# Design review: a minibinder against the carboxypeptidase Z FZ domain

The starting design is a 66-residue, three-helix minibinder set against the FZ domain of chicken (Gallus gallus) carboxypeptidase Z.

Target sequence: AQKAKCVDISLSSCTDVTYTQTMYPNFLDQKSREVIEYSSEYILISVLHNLLQGECNPDLRLLGCSVLAPQCEKDKVIKPCRHVCENLKKNCLSAFDAIDMAWPYFLDCDRFFAGEEEGCFDP

Starting binder: NNLSPAEREAVRRRARKRRFKRAVRRNMRKARREGDIEGYEPIFEMSEAEFDEEVDAMLDALPPPQ

Structure prediction before any mutation:
């Protein structure tokens, strides 16, 4: 298979992340910026950012960016750290309960996030 | 309270959808008024039917509470 390369981030909801490059496909196997831009997962991080009060945000949107437009360095994507996901999920419980919804599937801390021993990105 | 578990879940899903649609539309109107529409651009381009389908897709990403 052809080796993928890091590309500049161009998703408008993710311009304020601390890294500048990502790679396609992302951790959801979404293969291009256009696919991601129109995906329900991407739209949802913008909607939740504005729908939930400030208890969770901006950190929830930035966590979403770390899955949908993951940090790419030296042509390798780096998974975000699991403890970041777990801490934010804990801090967001009351906000999600208030809108009668559970944590989004695409932010599953066990599935899309790596342990500290594995060399993860700590946003 | 004679609804089956499946019927109760359907009622809850419809109520969640109505609340979510209202909340999204309220925030879209606020974003447009304030000129701060970053991240909402795809939704603003949708027809009503497209928006209704998109709300279902977004709710599928937000599983119901256990």
């Amino acid at each position: 298979a052809q080796k993928a390369k890091c590309v500049d981030i161009s998703l408008s909801s993710c311009t304020d992340v601390t890294y500048t490059q990502t790679m396609y496909p992302n951790f959801l196997d979404q293969k291009s910026r256009e696919v991601i831009e129109y995906s329900s997962e991407y739209i949802l991080i913008s909607v939740l950012h504005n729908l939930l009060q400030g208890e969770c945000n901006p950190d929830l949107r930035l966590l979403g960016c770390s899955v949908l437009a993951p940090q790419c360095e030296k042509d390798k994507v780096i998974k975000p750290c699991r403890h970041v996901c777990e801490n934010l999920k804990k801090n967001c419980l009351s906000a999600f309960d208030a809108i009668d919804m559970a944590w989004p599937y695409f932010l599953d801390c066990d599935r899309f996030f790596a342990g500290e021993e594995e060399g993860c990105f700590d946003p | 309270n004679n609804l089956s578990p499946a019927e109760r879940e359907a009622v809850r899903r419809r109520a969640r959808k109505r609340r979510f649609k209202r909340a999204v539309r309220r925030n879209m109107r606020k974003a447009r008024r304030e000129g701060d529409i970053e991240g909402y651009e795809p939704i603003f381009e949708m027809s009503e039917a497209e928006f209704d389908e998109e709300v279902d897709a977004m709710l599928d990403a937000l599983p119901p509470p256990q």

On binder helix 1, F20 rests against target V47, L51 and M101, and R19 forms a salt bridge with target D100. Helix 2 lies along target Y38, I43, V47 and N50. Helix 3 covers target S40, I43 and L44, reaches Y105, and leads into a tail that runs past target M101, A102 and P104. All structures and outcomes here are a model's predictions, plausible but unverified by experiment.

## The tail and the end of helix 3

Round 1. L62M/P63M likely leaves complex formation unaffected. Binder M62 keeps the leucine's contacts with target L44, L48, M101 and P104, and takes over the backbone hydrogen bond to target A102 from position 63. Binder M63 only grazes target M101. The starting design remains the incumbent, the best design so far.

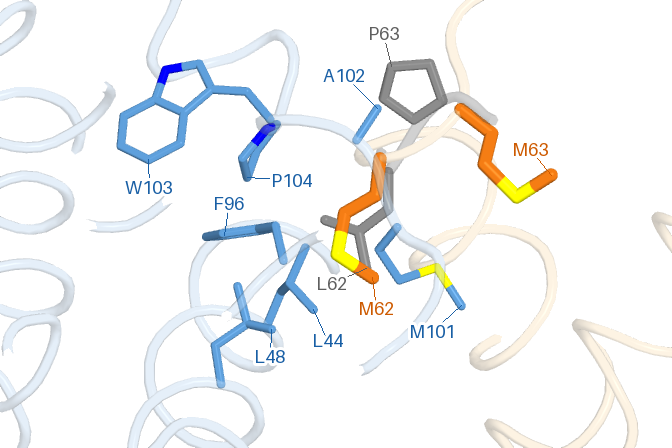
L62M/P63M near target L44, L48, M101, A102 and P104, with old side chains in gray, new ones in orange and target residues in blue. Only one of the repeated predictions is pictured each time, with dashes for its possible hydrogen bonds; the description keeps to bonds found in a majority of the models.

Round 2. With L62M alone in place, the binder is predicted to outperform the incumbent. Methionine touches the same target residues as leucine, and binder R16 gains a salt bridge to target D100. The flexible chain may fit this nonpolar patch better, and the comparison with round 1 suggests that P63M cancels the benefit. L62M is carried forward.

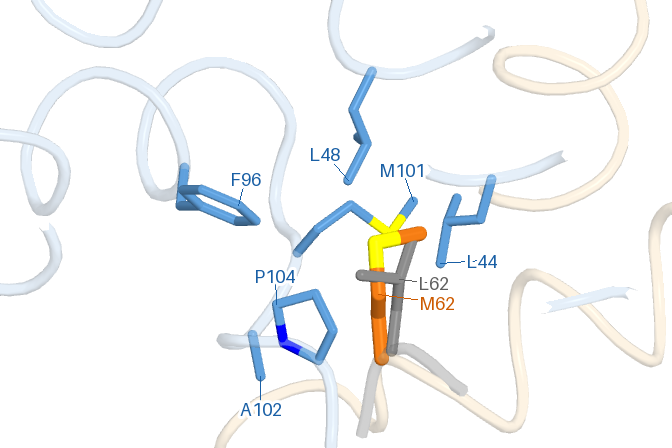
L62M among target L44, L48, M101 and P104.

Round 3. If we introduce E38R/A61L, we can expect tighter binding. Binder position 38 lies against target S12 either way. Where alanine reaches only target Y105, L61 also meets target S40, E41, L44 and F106, keeping the backbone hydrogen bond to Y105. Filling this pocket is a plausible cause, although neither replacement is isolated. Both are kept.

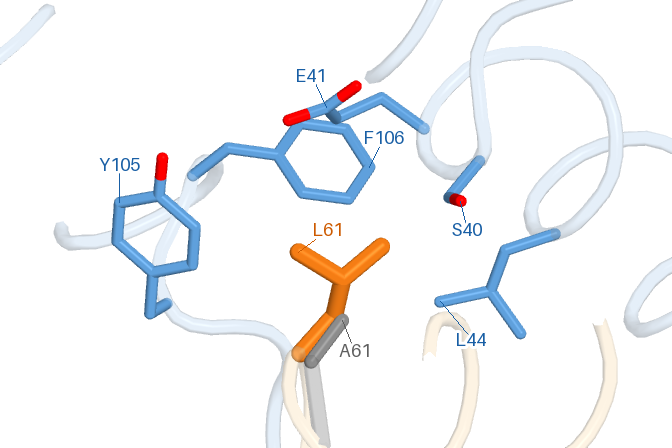
A61L beside target S40, E41, L44, Y105 and F106.

Round 4. Relative to the incumbent, P42E/L61S seems to strongly disfavor complex formation in the model. Binder S61 retains only target Y105 from the leucine's pocket. Binder E42 loses the proline's contact with target I43 and puts a negative charge near target E37. Lost packing and repulsion may both contribute, and the pair is dropped.

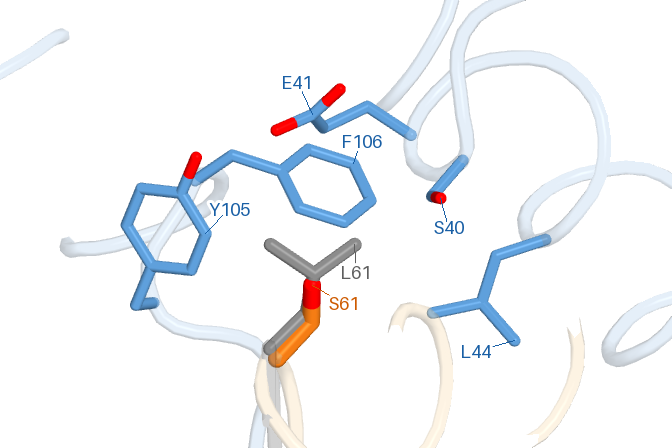
L61S with target S40, E41, L44, Y105 and F106.

Round 5. Flag on L61Y/P65L: a large predicted affinity loss. Binder Y61 hydrogen-bonds to target E41 but gives up target L44 and Y105, backbone bond included, while binder L65 settles against target D97 and A102. The ring may suit the pocket poorly, though the tail change could share the blame. The incumbent stands.

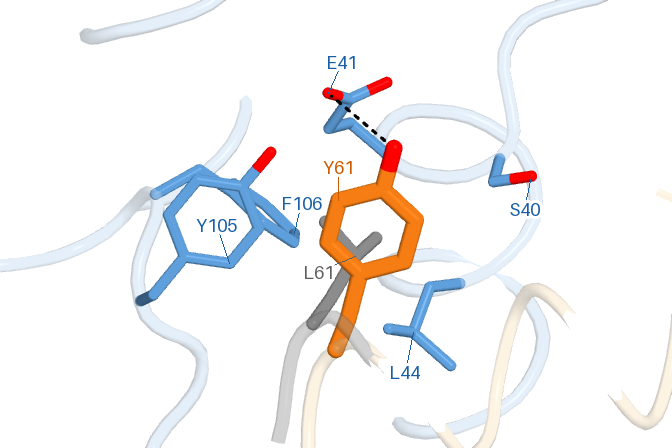
L61Y shown with target S40, E41, L44, Y105 and F106.

Round 6. P42L/L61M likely disfavors complex formation. Binder M61 reproduces the leucine's contacts, but L42 touches only target Y38, letting go of E37 and I43. Hydrogen bonds from binder G39 to target S12 and from binder E45 to target Y38 disappear, as they do in round 4, so the proline may help position helix 2. Neither replacement is kept.

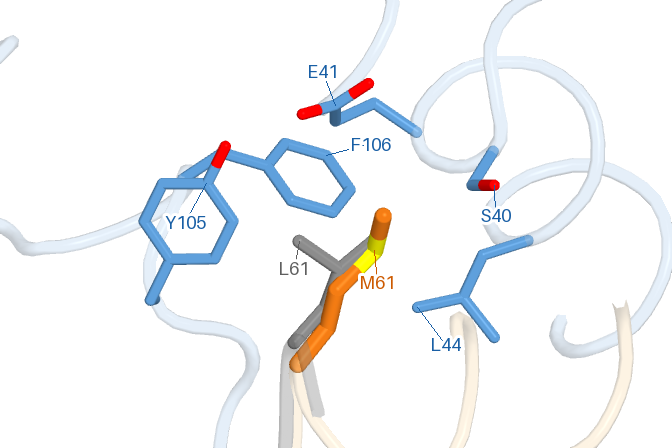
L61M among target S40, E41, L44, Y105 and F106.

## Around target D100, M101 and S40

Round 7. With R16S/A57T in place, the binder is predicted to match the incumbent. Binder S16 still hydrogen-bonds to target D100 but lacks the arginine's salt bridge and its contact with target M101. Binder T57 sits more fully against target S40 than alanine does. These effects may be small or may cancel, and the incumbent stays.

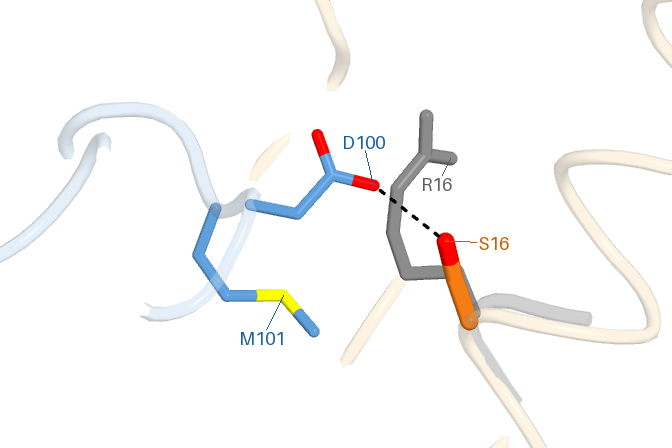
R16S beside target D100 and M101.

Round 8. If we introduce A49E/M62Q, we can expect steady binding. Binder position 49 has no lasting target contact in either form. Binder Q62 loses target L44, L48 and P104 but hydrogen-bonds to the backbone of target A102, which may compensate. The pair is not adopted.

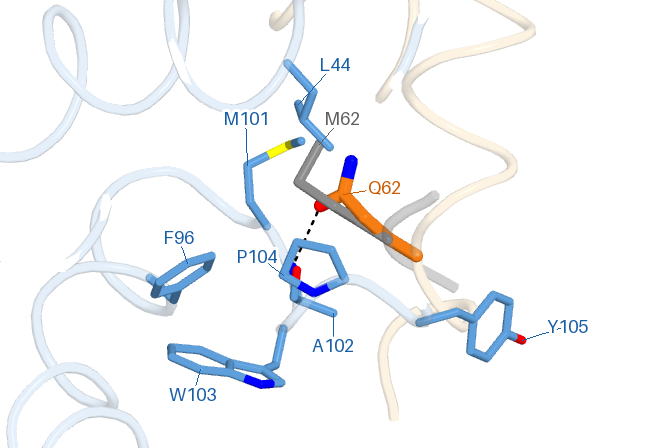
M62Q near target L44, M101, A102 and P104.

Round 9. Relative to the incumbent, E54R/M58R is predicted to strongly disfavor complex formation. In the incumbent, E54 hydrogen-bonds to target S40 and M58 lies on target I43 and L44. Neither arginine can be placed reliably, so there are no new contacts to interpret. A charge facing those nonpolar side chains is a reasonable suspect. Both replacements are discarded.

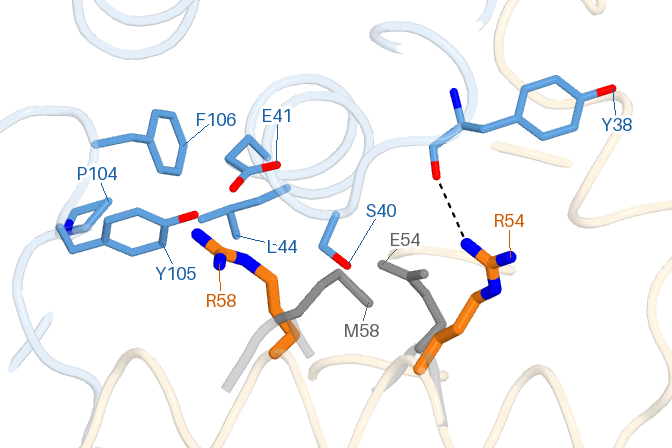
E54R/M58R with target Y38, S40, E41, L44 and Y105.

## The target helix around V47

Round 10. Flag on N27L/Y40L: a predicted affinity gain. Binder L27 extends the asparagine's contact with target N50 to V47 and L51. Binder L40 gives up the tyrosine's hydrogen bond to target N50 and rests on target S46 and V47. Binder G39 gains a backbone hydrogen bond to target S46, and binder M58 reaches target V47. Closer nonpolar cover of this helix may explain the result, and both leucines are carried forward.

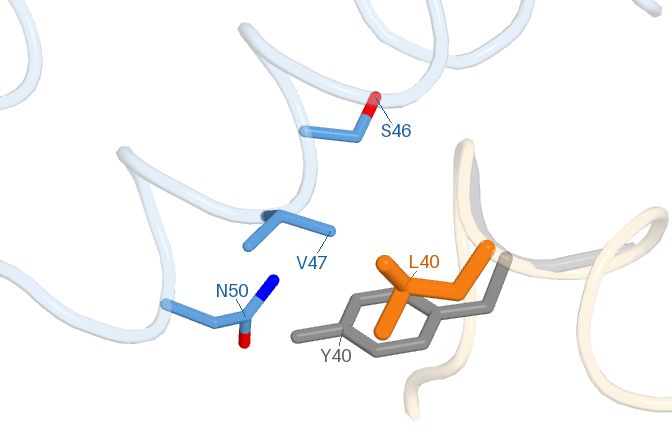
Y40L beside target S46, V47 and N50.

Round 11. F20K/R38S/L40Y likely disfavors complex formation by a wide margin. Binder K20 leaves the phenylalanine's patch of target V47, L51 and M101 to pair with target D100, which loses its salt bridges to binder R16 and R19. The binder shifts, with its S38 only skimming the surface and its Y40 moving toward target E37 and Y42. Losing an aromatic anchor may matter, but the three effects cannot be separated. The incumbent holds.

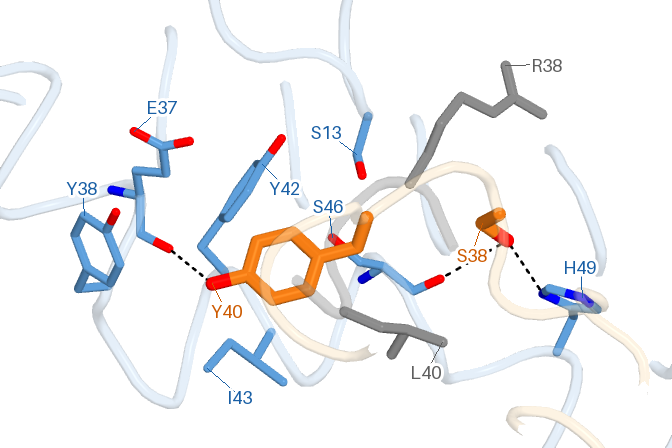
R38S/L40Y near target S13, E37, Y42, I43 and S46.

## Helix 3, the tail and their neighbors

Round 12. With L59Q/L61Y in place, the binder is predicted to fall far short of the incumbent. Binder Q59 loses the leucine's contact with target M101. Binder Y61 again bonds to target E41 and loses L44, though the backbone bond to target Y105 survives. Binder R16 and F20 also shed contacts, suggesting a disturbance that reaches helix 1. The pair is dropped.

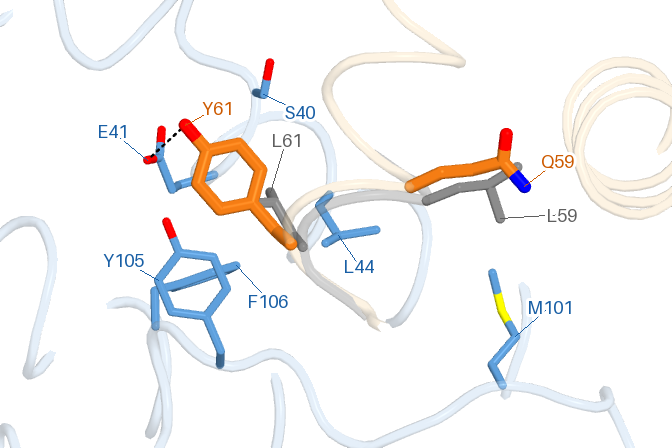
L59Q/L61Y with target E41, L44, M101, Y105 and F106.

Round 13. If we introduce R38T/M62F, the expected result is steady binding. Binder T38 stays on target S12 without the backbone bond to S13, and binder F62 trades target L48 for F96. The patch seems able to take a ring, with no evident benefit, so the incumbent is unchanged.

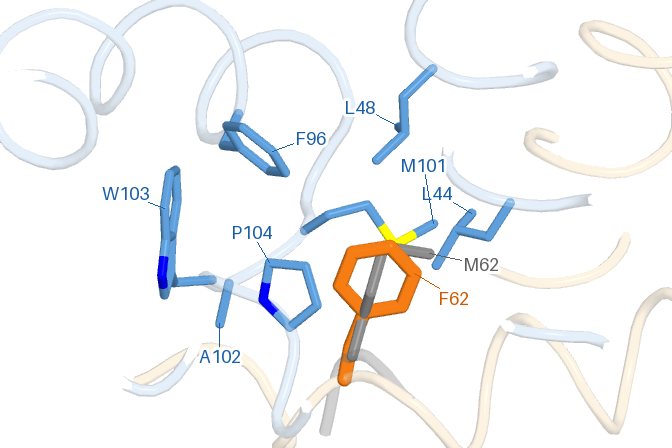
M62F among target L44, L48, F96, M101 and P104.

Round 14. Relative to the incumbent, E54D/M58E seems to strongly disfavor complex formation in the model. The incumbent's E54 meets target S40 and I43, and its M58 covers target I43, L44 and V47, whereas the positions of both new acids are uncertain. Taken with round 9, this suggests that the surface under binder position 58 resists either charge. Neither replacement is kept.

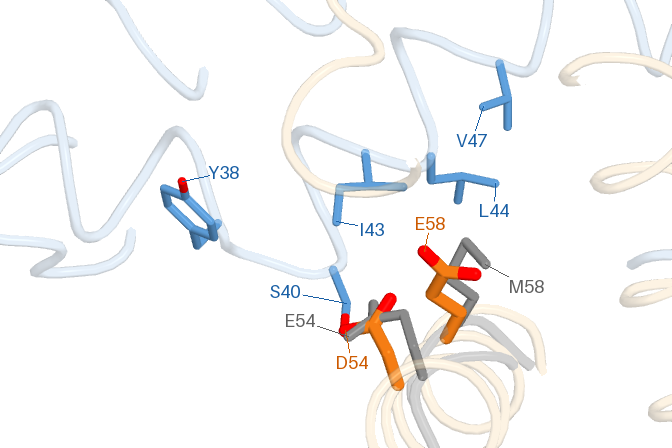
E54D/M58E with target S40, I43, L44 and V47.

Round 15. Flag on M46L/L61Y: a predicted affinity loss. Binder L46 loses the methionine's faint touch on target I43. Binder Y61 bonds to target E41 and this time keeps L44, but no longer packs against target S40 or Y105. Each tyrosine variant forfeits some of the leucine's packing, which points to a shape mismatch, although each carries a second replacement. The incumbent stays.

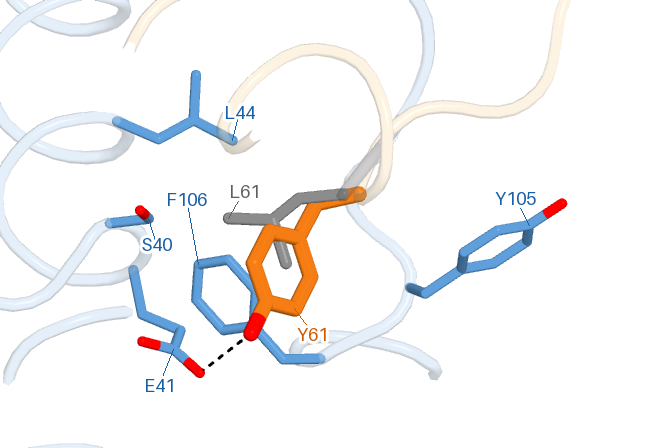
L61Y beside target S40, E41, L44, Y105 and F106.

Round 16. A49E likely leaves complex formation unaffected. Neither side chain makes lasting contact with the target from this part of binder helix 3. This also suggests that M62Q is roughly neutral in round 8. A49 is retained.

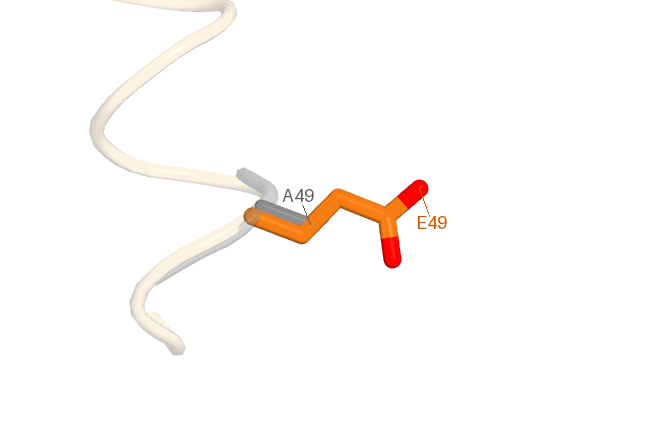
A49E, with no target residue near enough to draw.

## Around target Y38, I43 and N50

Round 17. With E45D/E54K in place, the binder is predicted to match the incumbent. Binder D45 loses a marginal contact with target Y38. Binder K54 still lies against target S40 and I43, and hydrogen-bonds to the target's Y38 backbone instead of S40. This tolerance of charge reversal makes position 58 the likelier cause in rounds 9 and 14. The pair is not adopted.

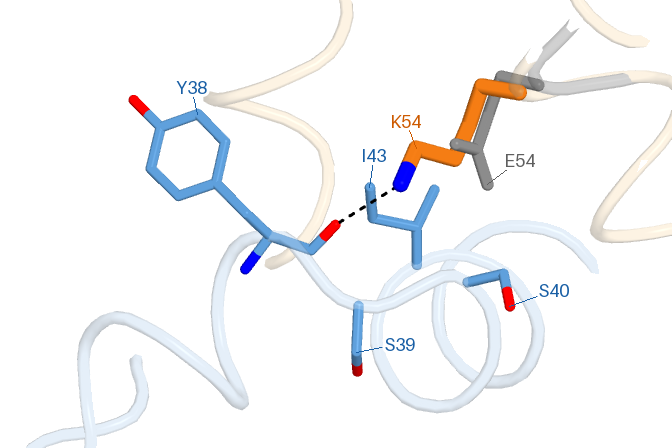
E54K near target Y38, S39, S40 and I43.

Round 18. If we introduce E45R, we can expect binding to hold steady. Arginine turns the glancing contact with target Y38 into a hydrogen bond, while binder E41 comes close to the like-charged target E37. The two may offset each other, or both may count for little. E45 stays.

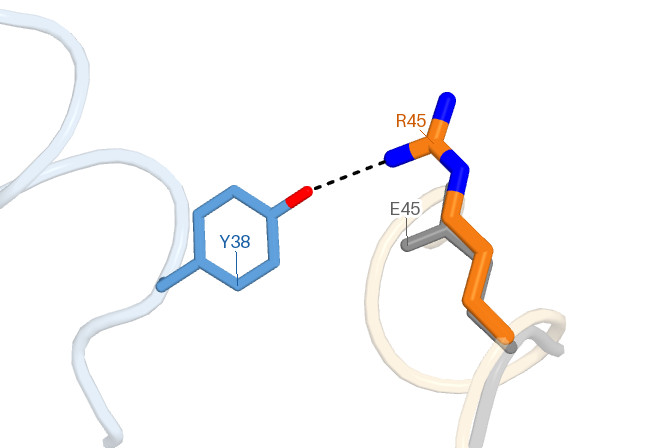
E45R beside target Y38.

Round 19. Relative to the incumbent, K30R/I43L/E54M is predicted to favor complex formation. Binder R30 hydrogen-bonds to the backbone of target N50, where lysine has no lasting contact. Binder L43 stays on target I43, and binder M54 covers target S40 and I43 without the glutamate's hydrogen bond. Binder R16 loses its salt bridge, and both it and L59 leave target M101. The new bond or a less polar position 54 could explain the gain, but neither is isolated. All three replacements are kept.

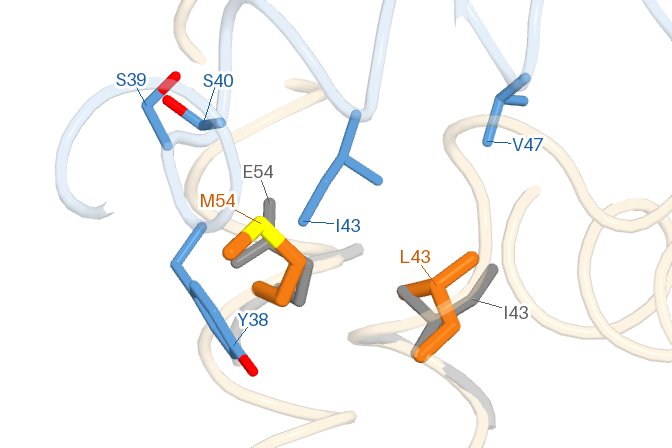
I43L/E54M among target Y38, S40, I43 and V47.

## The whole interface

The round 19 design is the best overall and is predicted to bind far better than the start, with a confidently modelled interface. It carries N27L/K30R/E38R/Y40L/I43L/E54M/A61L/L62M.

Final binder: NNLSPAEREAVRRRARKRRFKRAVRRLMRRARREGDIRGLEPLFEMSEAEFDEMVDAMLDLMPPPQ

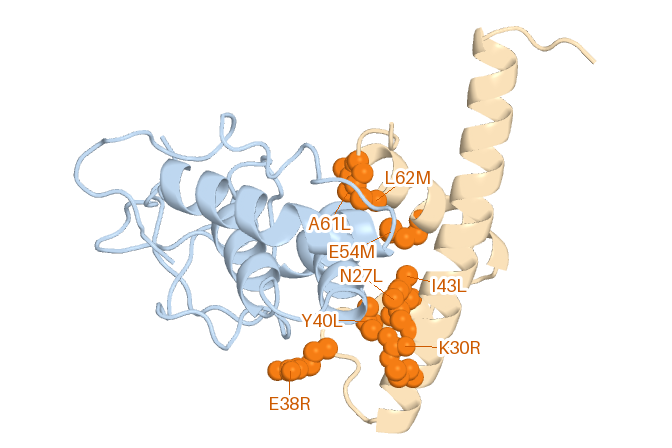
The final complex, with the target in pale blue, the binder in pale orange and side chains that differ from the start as orange spheres.

The predictions favor nonpolar cover over target I43, L44, V47, L51 and M101. On the binder, that means phenylalanine at 20, leucines at 27 and 40, and methionine at 58. They also favor leucine at 61, filling the pocket by target L44 and F106 while its backbone bonds to target Y105, and prolines at 42 and 63. Methionine over leucine at 62 is the only gain shown by a lone replacement, although designs with glutamine or phenylalanine there keep pace. The other preferences rest on combined changes.

Around this core, the favored design has polar links from binder R19 to target D100, from binder R30 to target N50, and from the binder backbone at 38 and 39 to target S12, S13 and S46. Binder positions 16, 45 and 49 appear permissive, and 54 accepts long side chains of differing charge, with methionine in the best design. The predictions weigh against designs with a charge at 20 or 58, serine or tyrosine at 61, or glutamate or leucine at 42. At 20 and 61 in particular, a new polar bond does not appear to repay lost nonpolar packing.